The target is a bacterial RelE/StbE replicon stabilization toxin, from a family found in toxin-antitoxin systems. The site spans the start of a helix, several neighbouring strands and their loops, and the binder is a 114-residue nanobody. All structures and outcomes here are model predictions; none comes from an experiment.

Target sequence: MTWTVEWDDRARRELRQLDQQVQRDVLKYFSGRIATGKDPRSFGKPLQHELQGLWRYRIGNYRAICHIDNDHLVVLVVAIGHRRQVYQ

Starting nanobody: QVQLVETGGGLVQPGGSLRLSCTASGFTFSTNAMTWYRQAPGKQRELVAVIASSSGRTNYTDSVRGRFTISRDNTKNMVYLQMNSLKPEDTAVYYCNVVGGSSWGQGTQVTVSS

The predicted pose of the binder on its target:
């Protein structure tokens, strides 16, 4: 089966607020990685402490916070923002 | 400011059930994914379950899959955790949070003991 990317409501809104080029870069990042067919954990980093169990993906100066659903092969993007905003 | 209030914990025998509730405020609940975490004595807080904002998508850590069910009520700003077939290993303080949130409630203690 093939992995897909789903954008939760907050993350979708946050994505739309980014500059258009950043939006394209983020979308290309995920589509390109998913197209390889590899486990999406291979191109992300597990988060620690209060975000333990979630995954971070780095796209330039931006960070996407994701949950990975192995049962349905979904990468659920739950937040995205500039690295300074994510450290609030 | 974000506030989380967890309730529903208690002392229960192995094999028992509990339903946890979480009331959330201080952010737009209906558009945010919500989580349950737990922390056992001497261990780091770990993710238990995630629920998407509106799609109904849920997921669970392996140790609770098939036994726990996360749900939400966007009209009441509440998230729930139905815990069935409880085991001593589930003993912990349980916390809800919004994804990425740095504010935590007091949690609710779940103790599973014979």
């Amino acid at each position: 089966m093939t992995w897909t990317v789903e954008w939760d409501d907050r993350a979708r809104r946050e994505l739309r607020q980014l500059d258009q080029q950043v939006q394209r870069d983020v979308l290309k990042y995920f589509s390109g990685r998913i197209a390889t067919g590899k486990d999406p954990r291979s191109f992300g980093k597990p988060l620690q402490h209060e975000l333990q169990g979630l995954w971070r993906y780095r796209i330039g100066n931006y960070r996407a916070i994701c949950h990975i659903d192995n049962d349905h092969l979904v990468v659920l993007v739950v937040a995205i923002g500039h690295r300074r905003q994510v450290y609030q | 400011q974000v506030q989380l209030v967890e309730t529903g914990g208690g002392l229960v025998q192995p094999g028992g059930s509990l339903r946890l509730s979480c009331t959330a405020s201080g952010f737009t609940f209906s558009t945010n994914a919500m989580t349950w975490y737990r922390q056992a004595p001497g261990k780091q807080r770990e993710l238990v379950a995630v629920i998407a904002s509106s799609s109904g998508r849920t997921n669970y850590t392996d140790s609770v899959r098939g036994r726990f069910t996360i749900s939400r009520d966007n009209t009441k700003n509440m998230v729930y955790l139905q815990m069935n077939s409880l085991k001593p290993e589930d003993t912990a303080v349980y916390y809800c949070n919004v994804v990425g949130g740095s504010s935590w409630g007091q949690g609710t203690q779940v103790t599973v003991s014979s």

Numbering runs sequentially along each chain, not by an antibody scheme. Each round mutates the parent sequence, meaning the best nanobody so far, and is compared with it.

Round 1. S53 in CDR2 hydrogen-bonds to target D8 and D9. Is S53->N predicted to give a better, worse or equivalent binder?

Result: A far worse one, with no reliably placed complex. Asparagine may be too long to fit where the small hydroxyl sits.

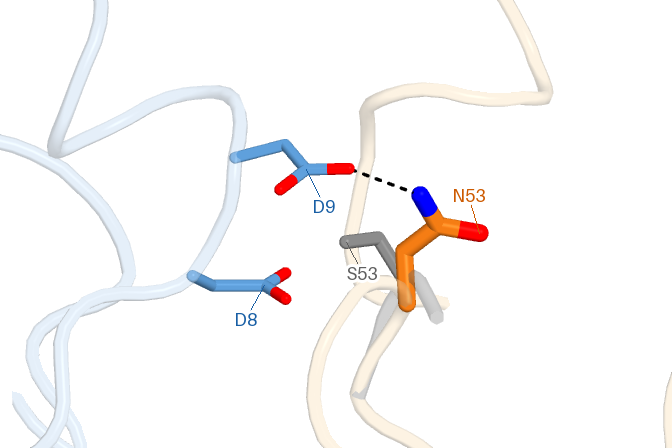
S53->N beside target D8 and D9, with the old side chain gray, the new one orange and target residues blue. The close-ups each come from a single predicted structure, whose polar contacts are dashed; only those that persist from model to model count as bonds in the text.

Round 2. T31 in CDR1 rests against target D9 and shares a backbone hydrogen bond with R10. Does T31->D retain less predicted affinity?

Result: No, it holds more, and joins the parent sequence. The backbone bond survives, but the aspartate lies near the like-charged target D9, so these contacts do not explain the gain.

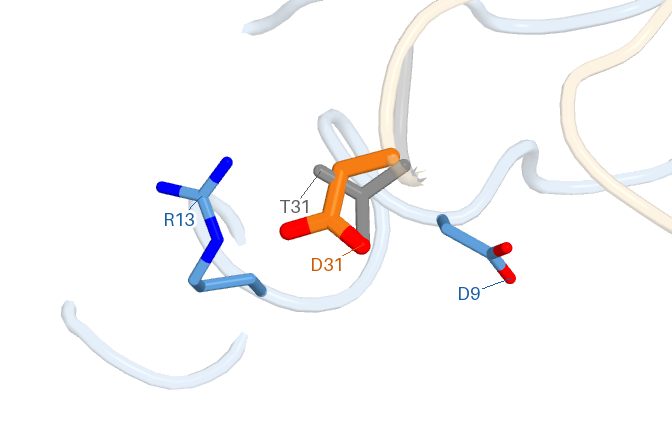
T31->D with target D9 and R13.

Round 3. D31 and S53 engage the target's D8 to R10 stretch, while R57 in CDR2 forms salt bridges with target E6 and D69. Would D31->H/S53->Y/R57->I be expected to bind less well?

Result: Yes, far less well, and no dependable pose emerges. Added bulk and lost charge pairing are plausible causes, but cannot be separated.

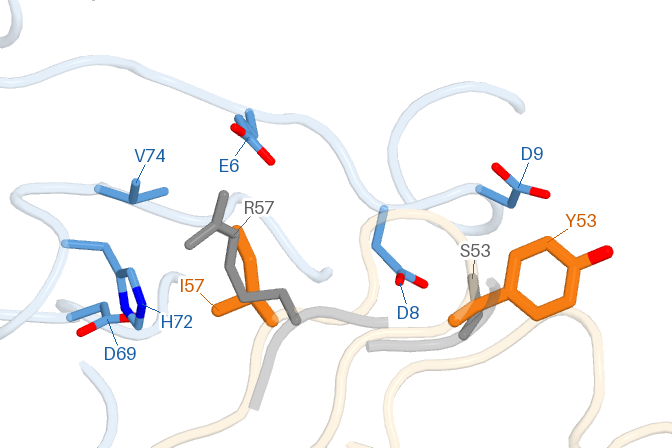
S53->Y/R57->I with target E6, D8, D9 and D69.

Round 4. N32 in CDR1 hydrogen-bonds to target R10. In the model, does N32->K tighten or loosen the complex?

Result: It loosens it. Lysine lies against R10 without that bond, and their positive charges probably repel.

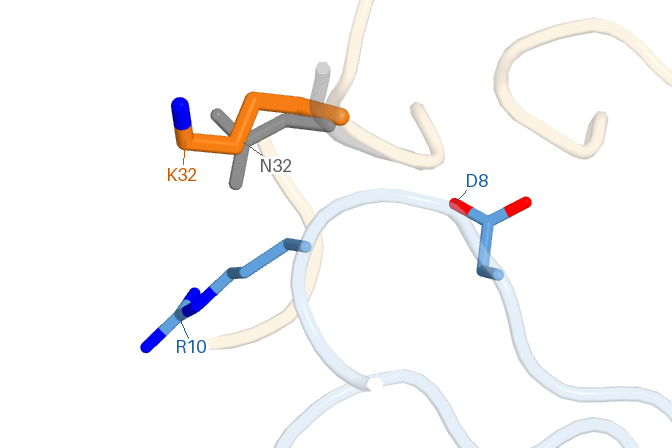
N32->K with target D8 and R10.

Round 5. In CDR2, A52 grazes target D8 and L76, S53 bonds to D8 and D9, and R57 pairs with E6 and D69. After A52->Y/S53->R/R57->Y, how well is the nanobody expected to bind?

Result: Probably far less well; its placement becomes uncertain. The large side chains may crowd a closely fitted loop.

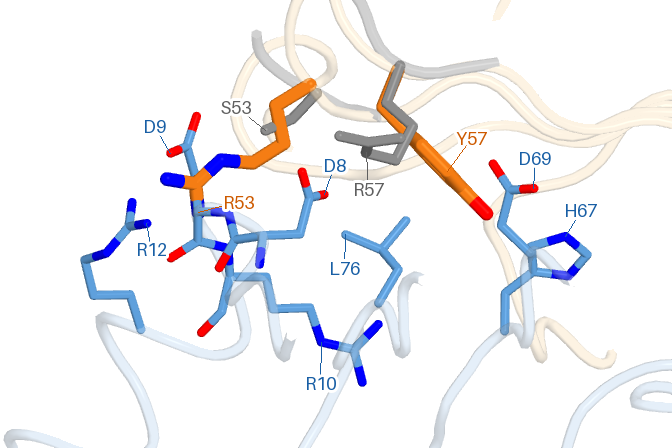
S53->R/R57->Y laid onto the parent's pose, near target D8, D9, H67 and D69.

Round 6. S55 in CDR2 only brushes target E6. Evaluate S55->A: better, worse or equivalent?

Result: A worse predicted binder. Alanine makes no lasting contact, and neighbouring S54 loses its bond to target D9, suggesting that the S55 hydroxyl helps position the loop.

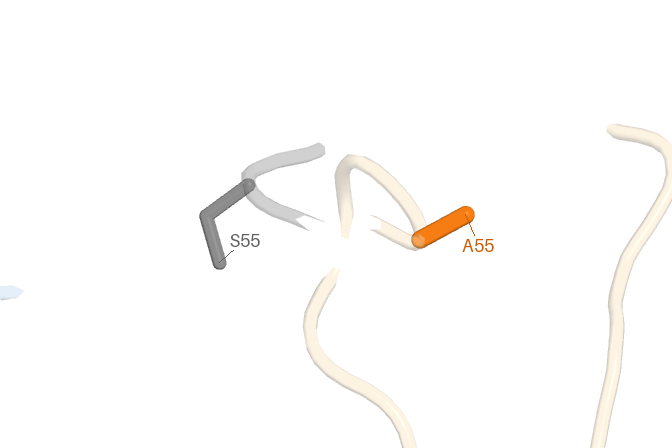
S55->A, with the parent laid onto the new pose and no target residue close enough to draw.

Round 7. Besides its salt bridges to target E6 and D69, R57 leans on target V74. Does R57->T retain less predicted affinity?

Result: Yes, far less. Threonine hydrogen-bonds to E6 but seems too short to reach D69 and V74.

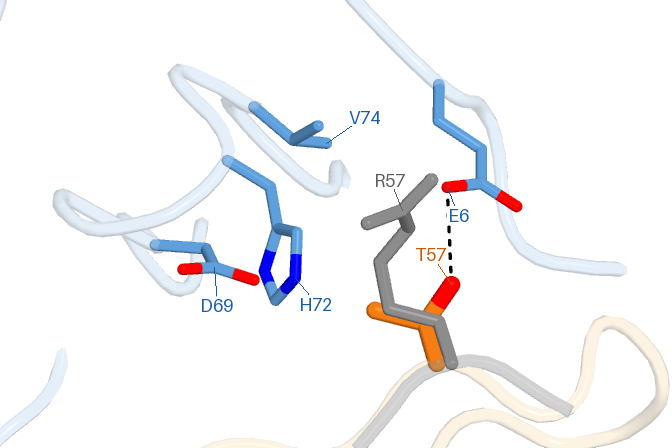
R57->T with target E6, D69, H72 and V74.

Round 8. D31 sits near target D9, its backbone bonded to R10. Would D31->S be expected to bind less well?

Result: Yes, less well. Serine keeps the backbone bond and adds a hydrogen bond to target R13, while binder N59 loses one to target I68. A negative charge may suit the neighbourhood of R13 better than a hydroxyl does.

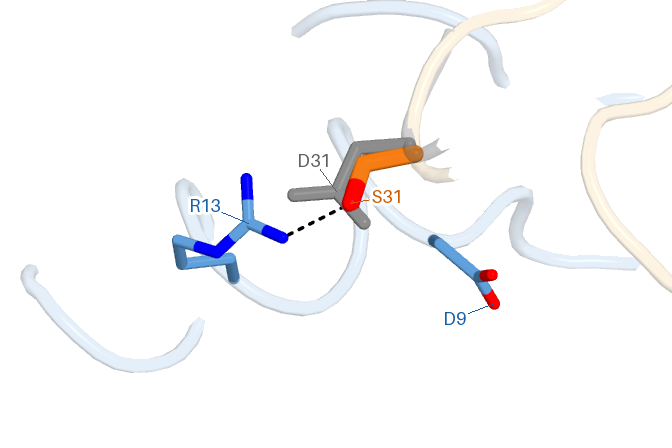
D31->S with target D9 and R13.

Round 9. D31 holds the backbone of target R10, A52 skims target D8 and L76, and G101 in CDR3 just reaches target E50. After D31->S/A52->T/G101->S, how good is predicted binding?

Result: Probably poorer than before. T52 now meets target L76, but binder S53 loses its bond to the backbone of target D9. D31->S, already unfavorable alone, could account for the drop.

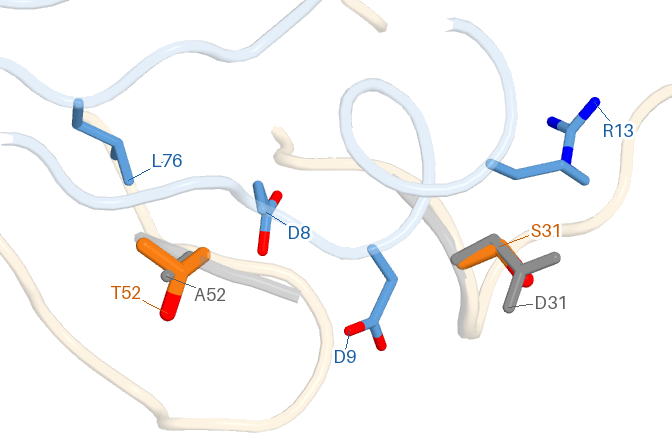
D31->S/A52->T with target D8, D9, R13 and L76.

Round 10. N59 in CDR2 hydrogen-bonds to target H67 and the I68 backbone. Does N59->H tighten or loosen the modelled complex?

Result: It loosens it. Histidine still touches H67 but makes neither bond, so the compact amide apparently fits this strand better.

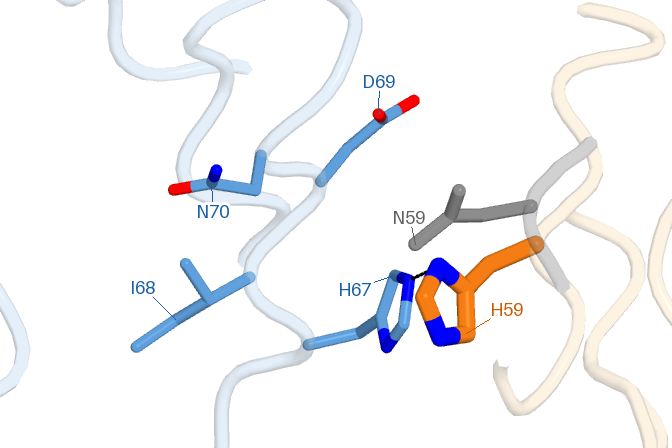
N59->H with target H67, I68, D69 and N70.

Round 11. G100 in CDR3 has only faint contact with target L51 and Y87. Evaluate G100->H: better, worse or equivalent?

Result: Equivalent in predicted binding, so the parent sequence stays. Histidine settles against target I65 and V86, but the added contact brings no evident benefit.

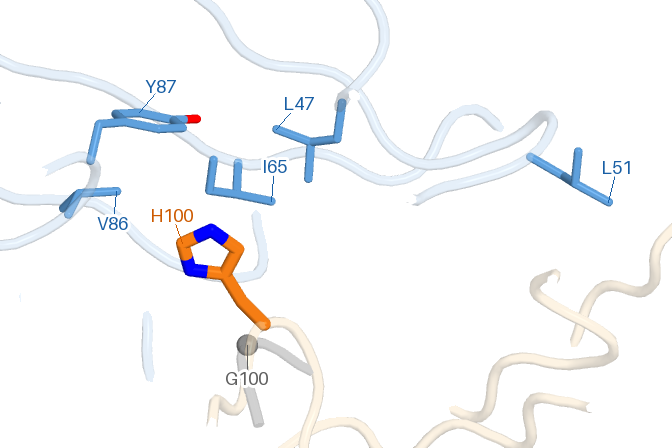
G100->H with target L51, I65, V86 and Y87.

Round 12. R57 spans target E6, D69 and V74. Does R57->H retain less predicted affinity?

Result: No, it holds more, and enters the parent sequence. Histidine gives up the salt bridges, yet hydrogen-bonds to D69 and lies against D69 and V74. Given the threonine result, reaching those residues may matter more than carrying a charge.

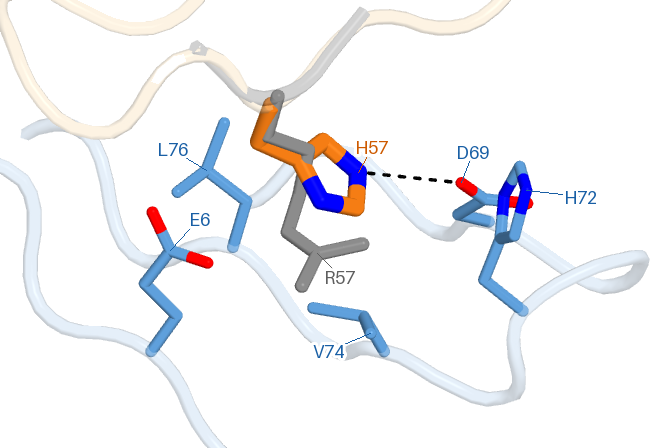
R57->H with target E6, D69, H72 and V74.

Round 13. S54 in CDR2 hydrogen-bonds to target D9. Would S54->N be expected to bind less well?

Result: Yes, far less well. Asparagine finds no stable partner, and binder S53 loses its bond to the D9 backbone. This turn seems to need a short side chain.

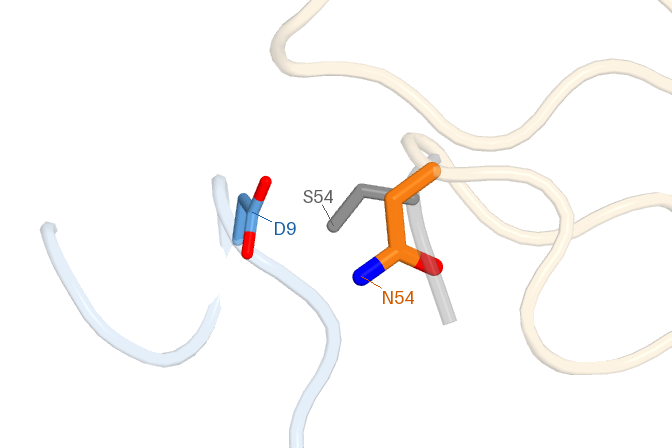
S54->N with target D9.

Round 14. S53 and S54 together bond to target D8 and D9, while G100 grazes target L51. Does S53->A/S54->R/G100->D tighten or loosen the modelled complex?

Result: It loosens it greatly, despite new salt bridges from R54 to target D9 and from D100 to target R10. A53 keeps only a backbone bond to D8. The charge pairs perhaps cannot replace the closely placed hydroxyls.

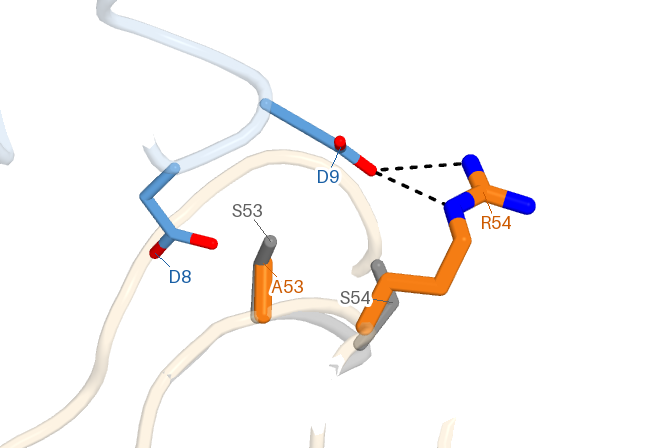
S53->A/S54->R with target D8 and D9.

Round 15. A33 in CDR1 and V99 in CDR3 both touch target V78, and their backbones bond to target D8 and R10 respectively. H57 meets target D69 and V74. After A33->S/H57->R/V99->T, how well is the nanobody expected to bind?

Result: Probably better than before, and all three mutations carry forward. S33 adds a side-chain hydrogen bond to D8, and R57 restores its salt bridges while lying along target D69, H72 and V74. T99 stays against target L54 and V78 but loses the R10 bond. Richer polar pairing may explain the gain, though no single mutation can be credited.

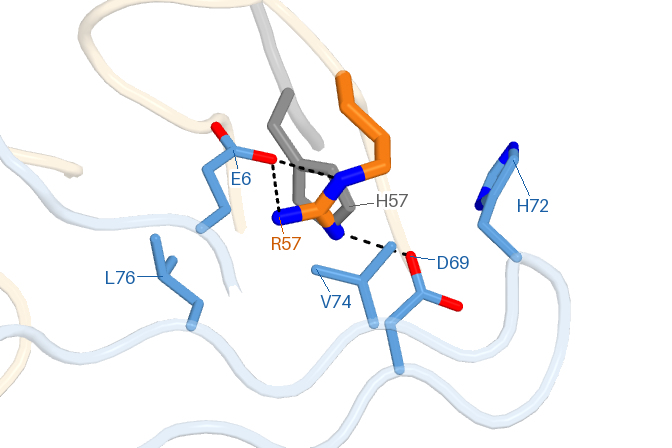
H57->R with target E6, D69, H72 and V74.

Round 16. V50 in CDR2 rests on target H67. Evaluate V50->T: better, worse or equivalent?

Result: A far worse predicted binder. The H67 contact remains, but framework residues Y37 and L47 lose their bonds to target Q52. A hydroxyl may be costly in a spot suited to nonpolar packing.

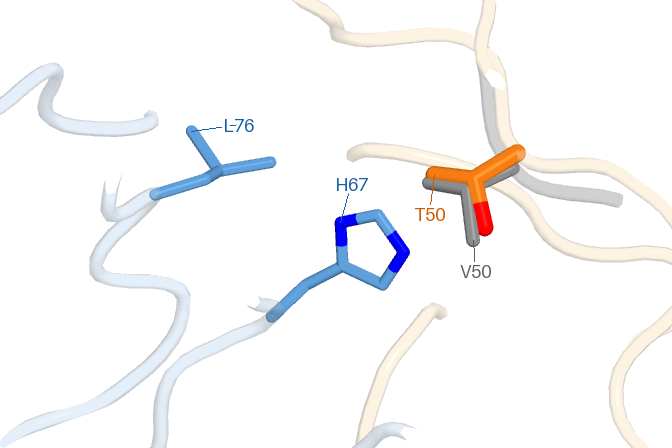
V50->T with target H67 and L76.

Round 17. S33 bonds to target D8, T99 contacts target L54 and V78, and G101 skims target L51. Does S33->A/T99->V/G101->S retain less predicted affinity?

Result: Yes, it retains less. V99 regains the backbone bond to target R10, but A33 lacks the side-chain bond to D8 and S101 makes no consistent contact. This fits a benefit from S33 or T99, although G101->S could also be responsible.

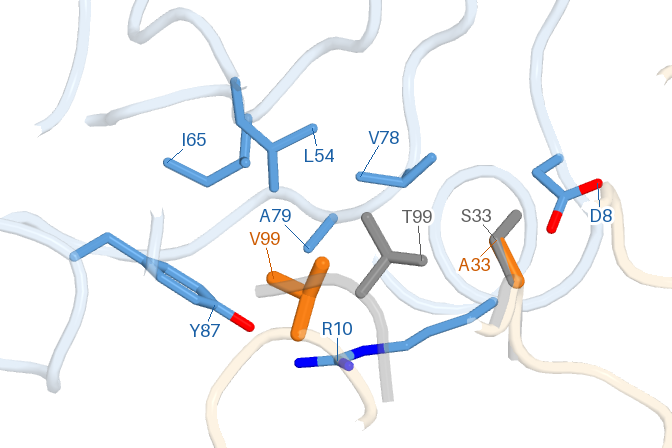
S33->A/T99->V, with the parent laid onto the new pose, near target D8, R10, L54 and V78.

The best design overall comes from round 15. It differs from the start by T31->D/A33->S/V99->T and is predicted to bind far better, with a confidently modelled interface.

Final nanobody: QVQLVETGGGLVQPGGSLRLSCTASGFTFSDNSMTWYRQAPGKQRELVAVIASSSGRTNYTDSVRGRFTISRDNTKNMVYLQMNSLKPEDTAVYYCNVTGGSSWGQGTQVTVSS

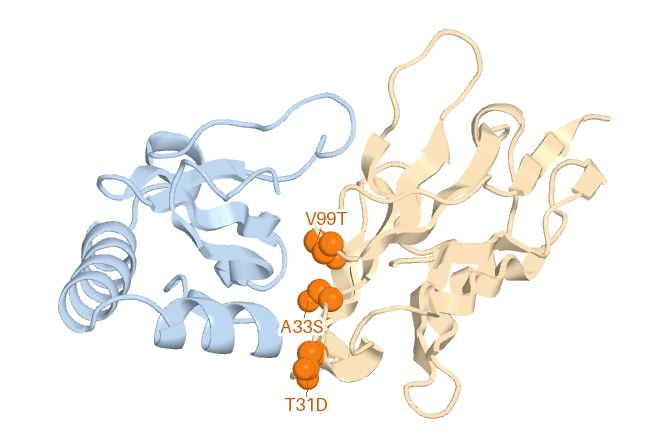
The final complex, with the target pale blue, the binder pale orange and side chains that differ from the start as orange spheres.

Against this target, the predictions favor small hydroxyl side chains facing its acidic E6, D8 and D9: serines at binder positions 53 to 55, and probably 33. They prefer aspartate at 31, which forms a salt bridge with target R13 in the final model, and asparagine at 59 beside target H67 and D69. Position 57 does best reaching target D69 and V74, as arginine and histidine do. Valine suits position 50 against target H67, while threonine at 99 fits over target L54 and V78. Framework Y37, L47 and W104 hold the target's E50 to G53 loop and binder R65 pairs with target D71, though none of these is varied here.

The predictions disfavor larger side chains at 53 and 54, lysine at 32, histidine at 59, and threonine at 50 or 57. They also caution against trading well-placed hydrogen bonds for new salt bridges, or assuming that extra contact brings a gain.